The target is the cation transport regulator ChaB from Oscillatoriaceae, possibly just one domain of it. The site is a mostly helical surface with a short connecting loop, and the binder is a nanobody. All structures and changes in binding described here are computed, and none has been measured.

ChaB sequence: MAVKLEDLSPEVREQLTDGSEQYFLAAFNSAYENGMDEESAMNVAWNSLGVNFEKGQDGKWHKKPEEPGIHYKAVTSGGN

Starting nanobody: QVQLVESGGGLVQAGGSLRLSCAASGSTAGLLNMGWYRQAPGKQRDFLAVIFNNGQTSYADSVKGRFTISRDNAKNTAYLQMNSLKVEDTAVYYCAAMDIEENFKFYWGQGTQVTVSS

Predicted complex (target, then binder):
Amino acid sequence: MAVKLEDLSPEVREQLTDGSEQYFLAAFNSAYENGMDEESAMNVAWNSLGVNFEKGQDGKWHKKPEEPGIHYKAVTSGGN
Amino acid sequence: QVQLVESGGGLVQAGGSLRLSCAASGSTAGLLNMGWYRQAPGKQRDFLAVIFNNGQTSYADSVKGRFTISRDNAKNTAYLQMNSLKVEDTAVYYCAAMDIEENFKFYWGQGTQVTVSS
């Protein structure tokens, strides 16, 4: 069964925002379902965040800034 | 579209060492980590170690202190150095890689046999 956000400890949940929670869960569940123990799957999930997220001063993982200001598109940017 | 090829398996005496290699090719830009697993006869596949793009690692308790995972980023290759081998380490060893695409899809190699004799 896939682990859901409410299954994570409060200590973990409080660090996740800006879509990082779904990213974390997806990475964790993939690693765990492919045979990693829980501790290693947690490490995979944390490490995977660094691709698209960065830990802010508030101790939470936020989406990395998109290229600002000089490039505007009519379509919605998905960068936050 | 990622291919993983293991090498370095074979027969080794207990107490000995062996180094496995796993070369990744194809569409490797999205790979987040590479890891090693094994499956002994009659058992489920076991996780051993994973290495991330930044060089950080995580190990299963069963192999901490004896096995070391490393990588060569330029070659898209991960290595498993296995020391102090025991008969119970006899298994088929599999390389795996996790891709950011397709909801963190895993790619698997074909496996390489490691046999530890007493």

Numbering runs sequentially along each chain rather than following an antibody scheme, and substitutions are always in the nanobody. The site extends from ChaB Tyr23 to Asn52, with Met36 in the connecting loop. The nanobody's CDR2 faces ChaB Ser40, Asn43, Val44 and Asn47, while CDR3 covers Tyr23, Ala26, Ala27, Ser30 and their neighbours. Each candidate is compared with the baseline, the best design so far, which is initially the starting nanobody.

The first candidate makes three CDR3 substitutions: Ile100 to Leu, Asn103 to Leu and Phe104 to Gln. Ile100 lies against ChaB Tyr23 and Val51, and Asn103 only grazes the target. Phe104 covers ChaB Tyr23, Ala26 and Ala27, with a backbone hydrogen bond to Ser30. Predicted affinity holds about level, and the baseline stays. Leu100 keeps similar partners, and Leu103 takes over the contacts of position 104 as Gln104 disengages. One hydrophobic side chain apparently stands in for another.

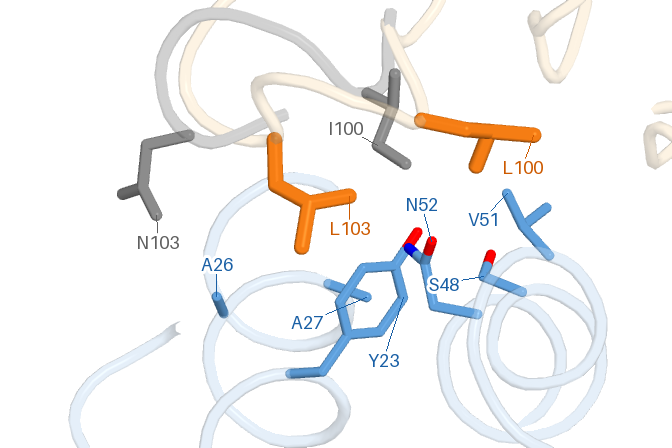
Ile100 to Leu and Asn103 to Leu near ChaB Tyr23, Ala26, Ala27 and Val51, with old side chains gray, new ones orange and target residues blue. Each close-up shows one of several predicted models, with close polar atoms joined by dashes; the text goes by what most predictions agree on, which may be fewer bonds.

Next come Asn33 to Phe in CDR1, with Glu101 to Leu and Asn103 to Asp in CDR3. Asn33 just brushes ChaB Val44, Glu101 has no steady partner, and Asn103 skims ChaB Ala26 and Ser30. Predicted affinity rises, and this candidate becomes the baseline. Phe33 rests on ChaB Met36 and Val44, and the nanobody's framework Tyr37 gains a hydrogen bond to the backbone of ChaB Asn34. Neither new CDR3 residue makes steady contact. A ring covering two nonpolar side chains is the likeliest cause, though it is not tested alone.

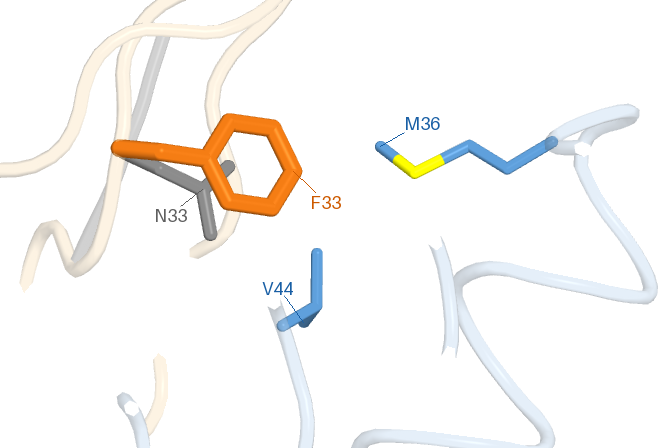
Asn33 to Phe beside ChaB Met36 and Val44.

The third candidate combines Phe33 to Asn, Gln56 to Asn and Met98 to Glu. Phe33 covers ChaB Met36 and Val44, Gln56 hydrogen-bonds to ChaB Asn47, and Met98 touches ChaB Ser30, Ala31 and Val44. Predicted affinity falls sharply. Asn56 preserves its bond and Glu98 forms one to ChaB Ser30, but Asn33 hardly reaches Val44. Lost hydrophobic packing probably outweighs the new polar contact.

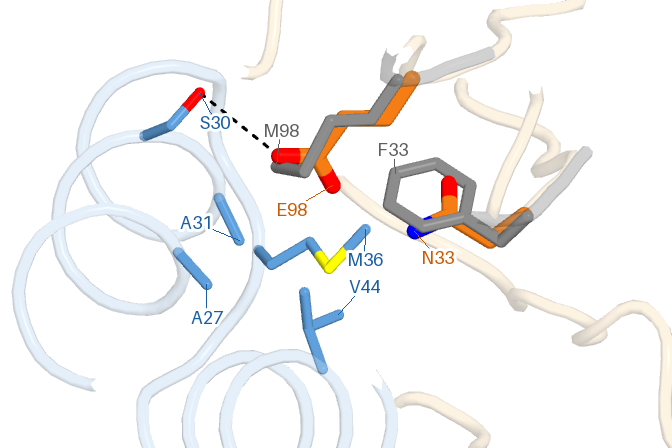
Met98 to Glu and Phe33 to Asn with ChaB Ser30, Ala31, Met36 and Val44.

Leu32 to Val, Ser58 to Gly and Phe104 to Leu follow. Leu32 sits against ChaB Asn47 and Ser48, Ser58 hydrogen-bonds to ChaB Ser40 and Asn43, and Phe104 lies over ChaB Tyr23, Ala26 and Ala27. The result is a large fall in predicted affinity. Val32 and Leu104 keep the old partners, whereas Gly58 has no hydroxyl and loses both bonds, making it a plausible contributor.

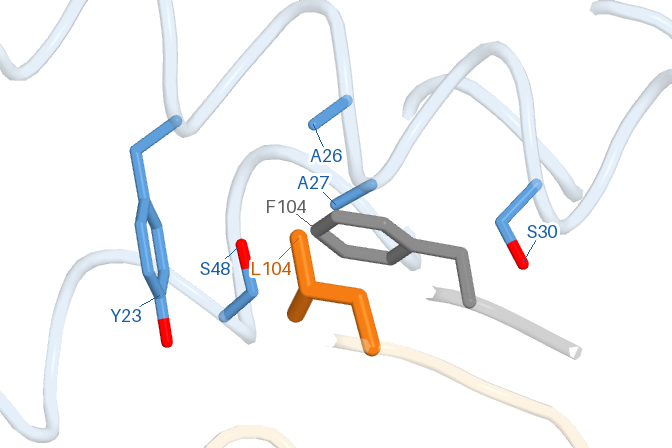
Phe104 to Leu near ChaB Tyr23, Ala26, Ala27 and Ser30.

Phe104 to Leu is then made alone, removing the ring that meets ChaB Tyr23, Ala26 and Ala27. Predicted affinity falls, though less than with all three substitutions. Leu104 retains both alanines and the backbone bond to ChaB Ser30 but no longer reaches Tyr23. It may fit this surface less well than the flat ring does.

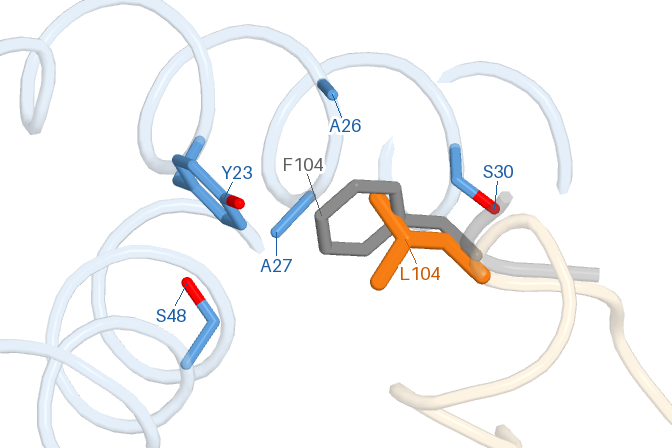
Phe104 to Leu on its own, with ChaB Tyr23, Ala26, Ala27 and Ser30.

Leu32 to Val, also alone, shortens the side chain lying against ChaB Asn47 and Ser48. Predicted affinity is essentially unchanged, so the baseline stands. Val32 reaches both residues, suggesting that the extra carbon is dispensable. These two single substitutions point to Gly58 as the added cost in the fourth candidate.

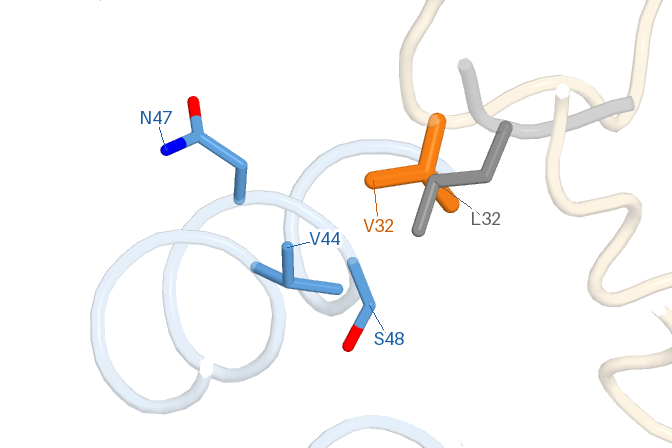
Leu32 to Val beside ChaB Val44, Asn47 and Ser48.

The seventh candidate carries Phe33 to Tyr, Phe52 to Ser and Tyr59 to Ile. Phe33 contacts ChaB Met36 and Val44, Phe52 spans ChaB Asn43, Val44 and Asn47, and Tyr59 grazes ChaB Ser40. Predicted affinity stays about the same, and nothing is carried forward. Ser52 gives up most of its contact and Ile59 has none that lasts, but Tyr33 packs against ChaB Val44 and Asn47 and hydrogen-bonds to the latter. The tyrosine may compensate for the ring lost at 52.

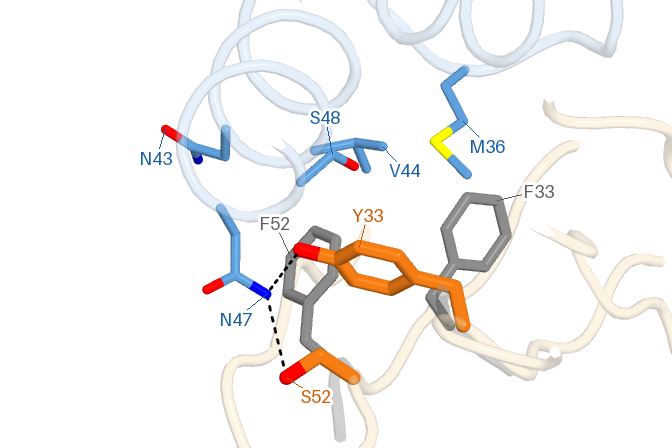
Phe33 to Tyr and Phe52 to Ser with ChaB Met36, Asn43, Val44 and Asn47.

Leu32 to Ile, Asn54 to Arg and Phe104 to Ile are made together. Leu32 meets ChaB Asn47 and Ser48, Asn54 brushes the same asparagine, and Phe104 occupies the patch around ChaB Ala26. Here predicted affinity falls. Ile32 keeps only Ser48, Arg54 finds no steady partner, and Ile104 keeps the two alanines while losing ChaB Tyr23 and the bond to Ser30. The cost may be spread over several of these changes.

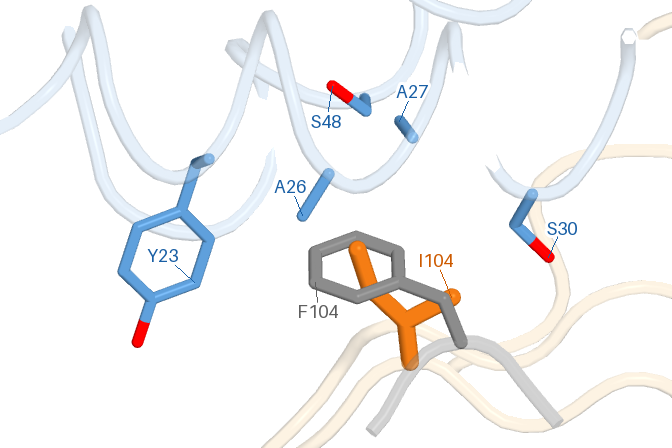
Phe104 to Ile near ChaB Tyr23, Ala26, Ala27 and Ser30.

The same positions, with the same baseline contacts, next receive Leu32 to Ala, Asn54 to Lys and Phe104 to Pro. Predicted affinity falls steeply. Ala32 touches only ChaB Ser48, Lys54 makes no stable contact, and Pro104 sits on ChaB Ala26 and Ser30 without the hydrogen bond. Proline lacks a backbone NH and restricts loop shape, which could help explain why the nanobody's Met98 also loses ChaB Val44.

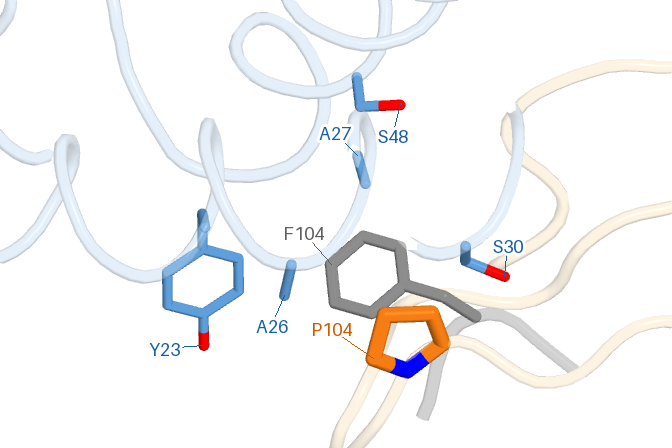
Phe104 to Pro near ChaB Tyr23, Ala26, Ala27 and Ser30.

The tenth candidate joins Phe33 to Asn, Ser58 to Thr and Met98 to Glu. Phe33 and Met98 share ChaB Val44, while Ser58 bonds to ChaB Ser40 and Asn43. A large fall in predicted affinity follows. Asn33 and Glu98 make only glancing contact, and Thr58 rests on Ser40 without either bond. As in the third candidate, polar groups seem poor replacements for the nonpolar pair over Val44.

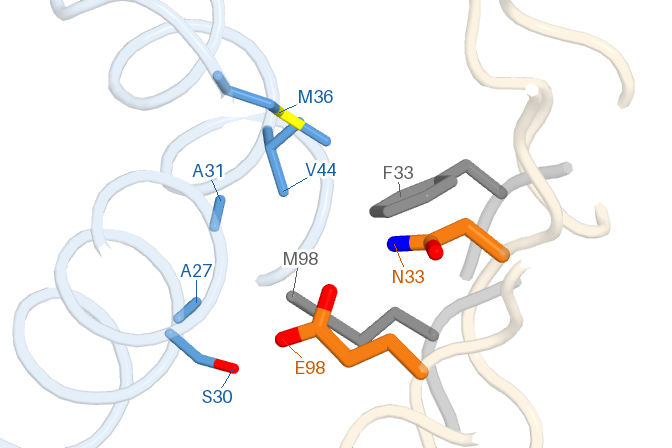
Met98 to Glu and Phe33 to Asn with ChaB Ala27, Ser30, Met36 and Val44.

Leu32 to Val and Phe104 to Ile now accompany Met34 to Leu in CDR1. Leu32 touches ChaB Asn47 and Ser48, Phe104 covers ChaB Tyr23, Ala26 and Ala27, and Met34 has no steady target contact. Predicted affinity rises, and all three enter the baseline. Val32 keeps its partners, Ile104 packs against ChaB Ala26, Ala27 and Ser30, and the backbones of nanobody Ile100 and Leu101 bond to ChaB Asn52. Leu34 stays off the interface but might influence loop placement. Since Ile104 also appears in a candidate that fares worse, the gain may depend on the combination.

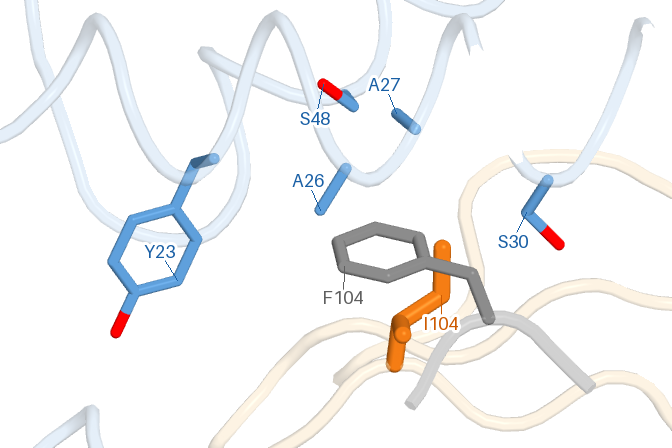
Phe104 to Ile with ChaB Tyr23, Ala26, Ala27 and Ser30.

Next are Phe33 to Asn, Met98 to Thr and Asp103 to Glu. Phe33 lies on ChaB Met36 and Val44, Met98 lies on ChaB Ala27 and Val44, and Asp103 has no steady partner. Predicted affinity falls sharply, and the modelled complex is too uncertain for contacts to be assigned. Shrinking both side chains over Val44 is a possible cause.

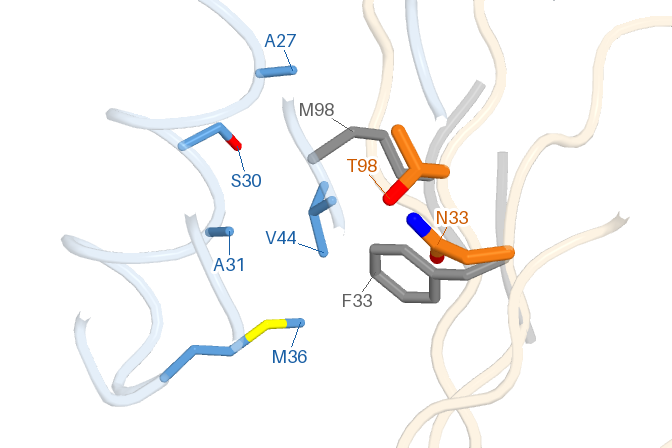
Met98 to Thr and Phe33 to Asn, overlaid on the baseline's pose, with ChaB Ala27, Met36 and Val44.

Ile104 to Gly, made alone, removes the side chain touching ChaB Ala26, Ala27 and Ser30. Predicted affinity rises, giving a new baseline. Gly104 restores the backbone bond to ChaB Ser30, Met98 regains ChaB Ser30 and Ala31, and Leu101 reaches ChaB Val51, although the bonds to Asn52 disappear. Glycine's flexibility may let the rest of CDR3 settle better. The restored bond is unlikely to be the whole explanation, since Phe and Leu make it too.

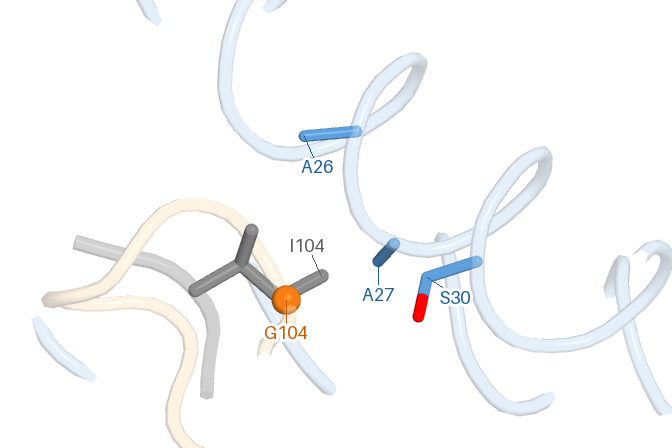
Ile104 to Gly beside ChaB Ala26, Ala27 and Ser30.

The fourteenth candidate has Gly30 to Ser, Phe33 to Asn and Gly104 to Phe. Gly30 grazes ChaB Val51, Phe33 covers ChaB Met36 and Val44, and Gly104 bonds to ChaB Ser30. Predicted affinity falls a long way. Phe104 keeps that bond and recovers ChaB Tyr23, Ala26 and Ala27. In the nanobody's CDR1, however, Ser30 and Val32 lose contact and Asn33 scarcely touches the target. Added packing at 104 apparently cannot offset those losses.

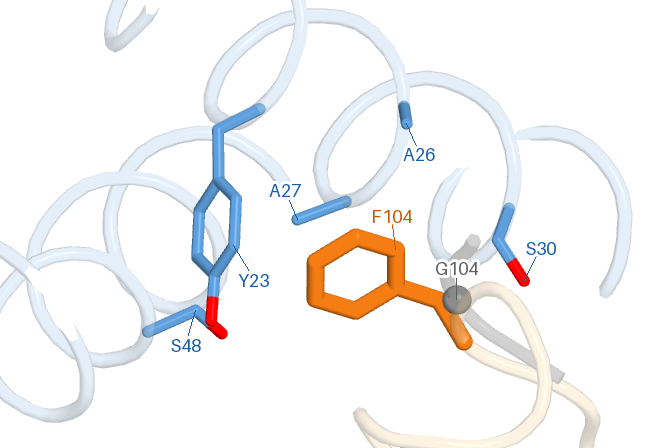
Gly104 to Phe near ChaB Tyr23, Ala26, Ala27 and Ser30.

Val50 to Leu, Ser58 to Ala and Gly104 to Asp come next. Val50 skims ChaB Met36, Ser58 rests on ChaB Ser40 and bonds to Asn43, and Gly104 meets ChaB Ser30 through its backbone. Predicted affinity falls heavily. Leu50 gains packing against Met36, but Ala58 loses its hydrogen bond. Asp104 keeps the backbone bond while placing a charge against ChaB Ala26 and Ala27, and the nanobody's Ile100 and Leu101 lose contacts. The missing hydroxyl and the unpaired charge may both contribute.

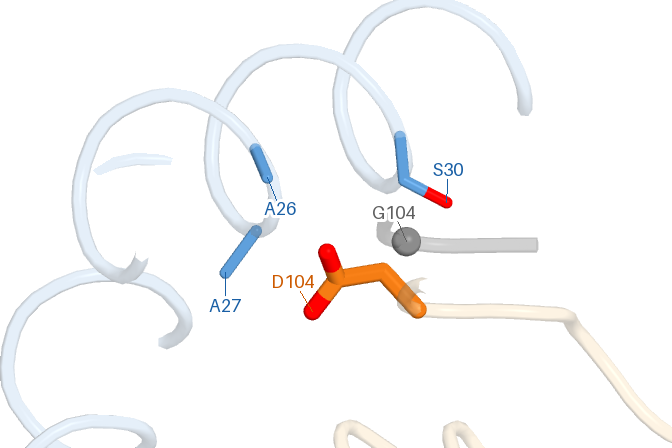
Gly104 to Asp beside ChaB Ala26, Ala27 and Ser30.

Ser58 to Thr, on its own, adds a methyl group to the residue contacting ChaB Ser40 and Asn43. Predicted affinity holds steady, and the baseline keeps serine. Thr58 preserves the packing and the hydrogen bond, although the nanobody's Gln56 loses its bond to ChaB Asn47. A small side chain with a hydroxyl seems sufficient here.

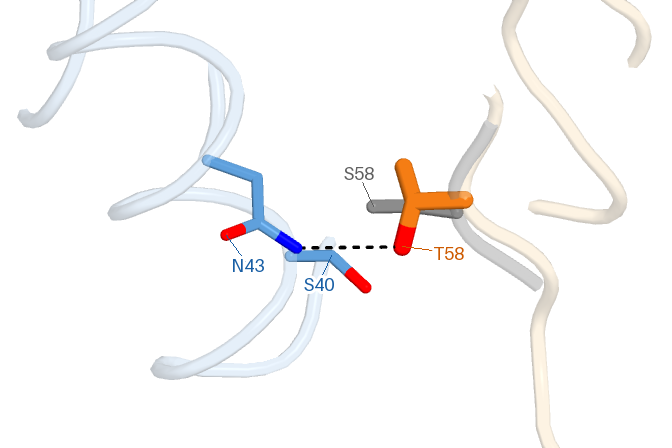
Ser58 to Thr with ChaB Ser40 and Asn43.

Another candidate brings Leu31 to Ile, Phe33 to Asp and Gln56 to Ile. Leu31 brushes ChaB Val51, Phe33 covers ChaB Met36 and Val44, and Gln56 bonds to ChaB Asn47. The fall in predicted affinity is large. Ile31 has no steady contact, Asp33 hardly meets Val44, and Ile56 cannot hydrogen-bond through its side chain. A short, charged residue is probably ill suited to the nonpolar patch that the ring covered.

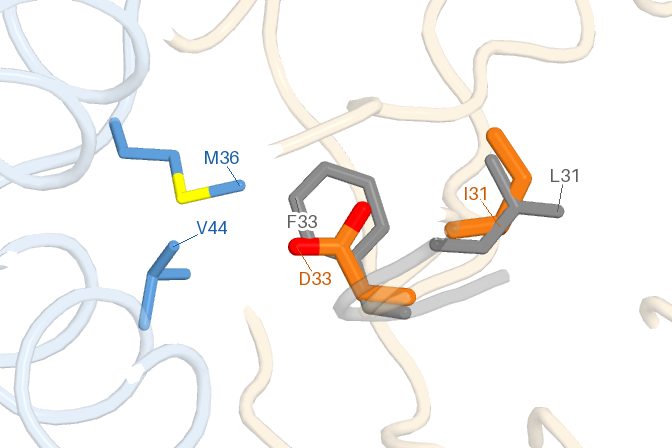
Phe33 to Asp and Leu31 to Ile, with ChaB Met36 and Val44.

The best design overall is the baseline established by Ile104 to Gly. Relative to the start, it carries Leu32 to Val, Asn33 to Phe, Met34 to Leu, Glu101 to Leu, Asn103 to Asp and Phe104 to Gly. Its predicted affinity is far higher, and its interface is modelled with confidence.

Final nanobody: QVQLVESGGGLVQAGGSLRLSCAASGSTAGLVFLGWYRQAPGKQRDFLAVIFNNGQTSYADSVKGRFTISRDNAKNTAYLQMNSLKVEDTAVYYCAAMDILEDGKFYWGQGTQVTVSS

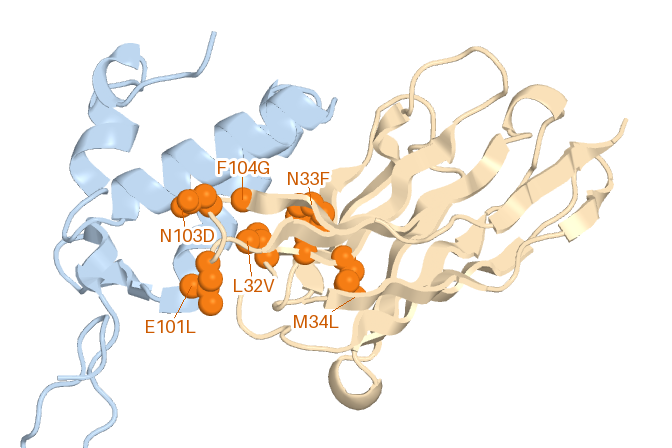
The whole final complex, with ChaB pale blue, the nanobody pale orange and the side chains that differ from the start as orange spheres.

Against ChaB, the predictions favor nonpolar cover for the target's Met36 and Val44. That means an aromatic ring at nanobody position 33, supported by Met98 and with Phe47 and Phe52 nearby, although Phe52 can be spared in a candidate with Tyr33. Around this core, they favor Ser or Thr at 58 facing ChaB Ser40 and Asn43, and Val or Leu at 32 against ChaB Asn47 and Ser48. The best design also keeps hydrogen bonds from Gln56 to ChaB Asn47 and from Tyr37 to the ChaB Asn34 backbone. In CDR3, hydrophobic Ile100, Leu101 and Phe106 cover the target from Tyr23 and Val51 across to Asn34, and glycine is favored at 104 in this setting.

The predictions argue against Asn or Asp at 33, Glu or Thr at 98, loss of the hydroxyl at 58, and Pro or Asp at 104. Each appears only alongside other substitutions, so its individual cost is uncertain, with the most consistent warning attached to losing the ring at 33.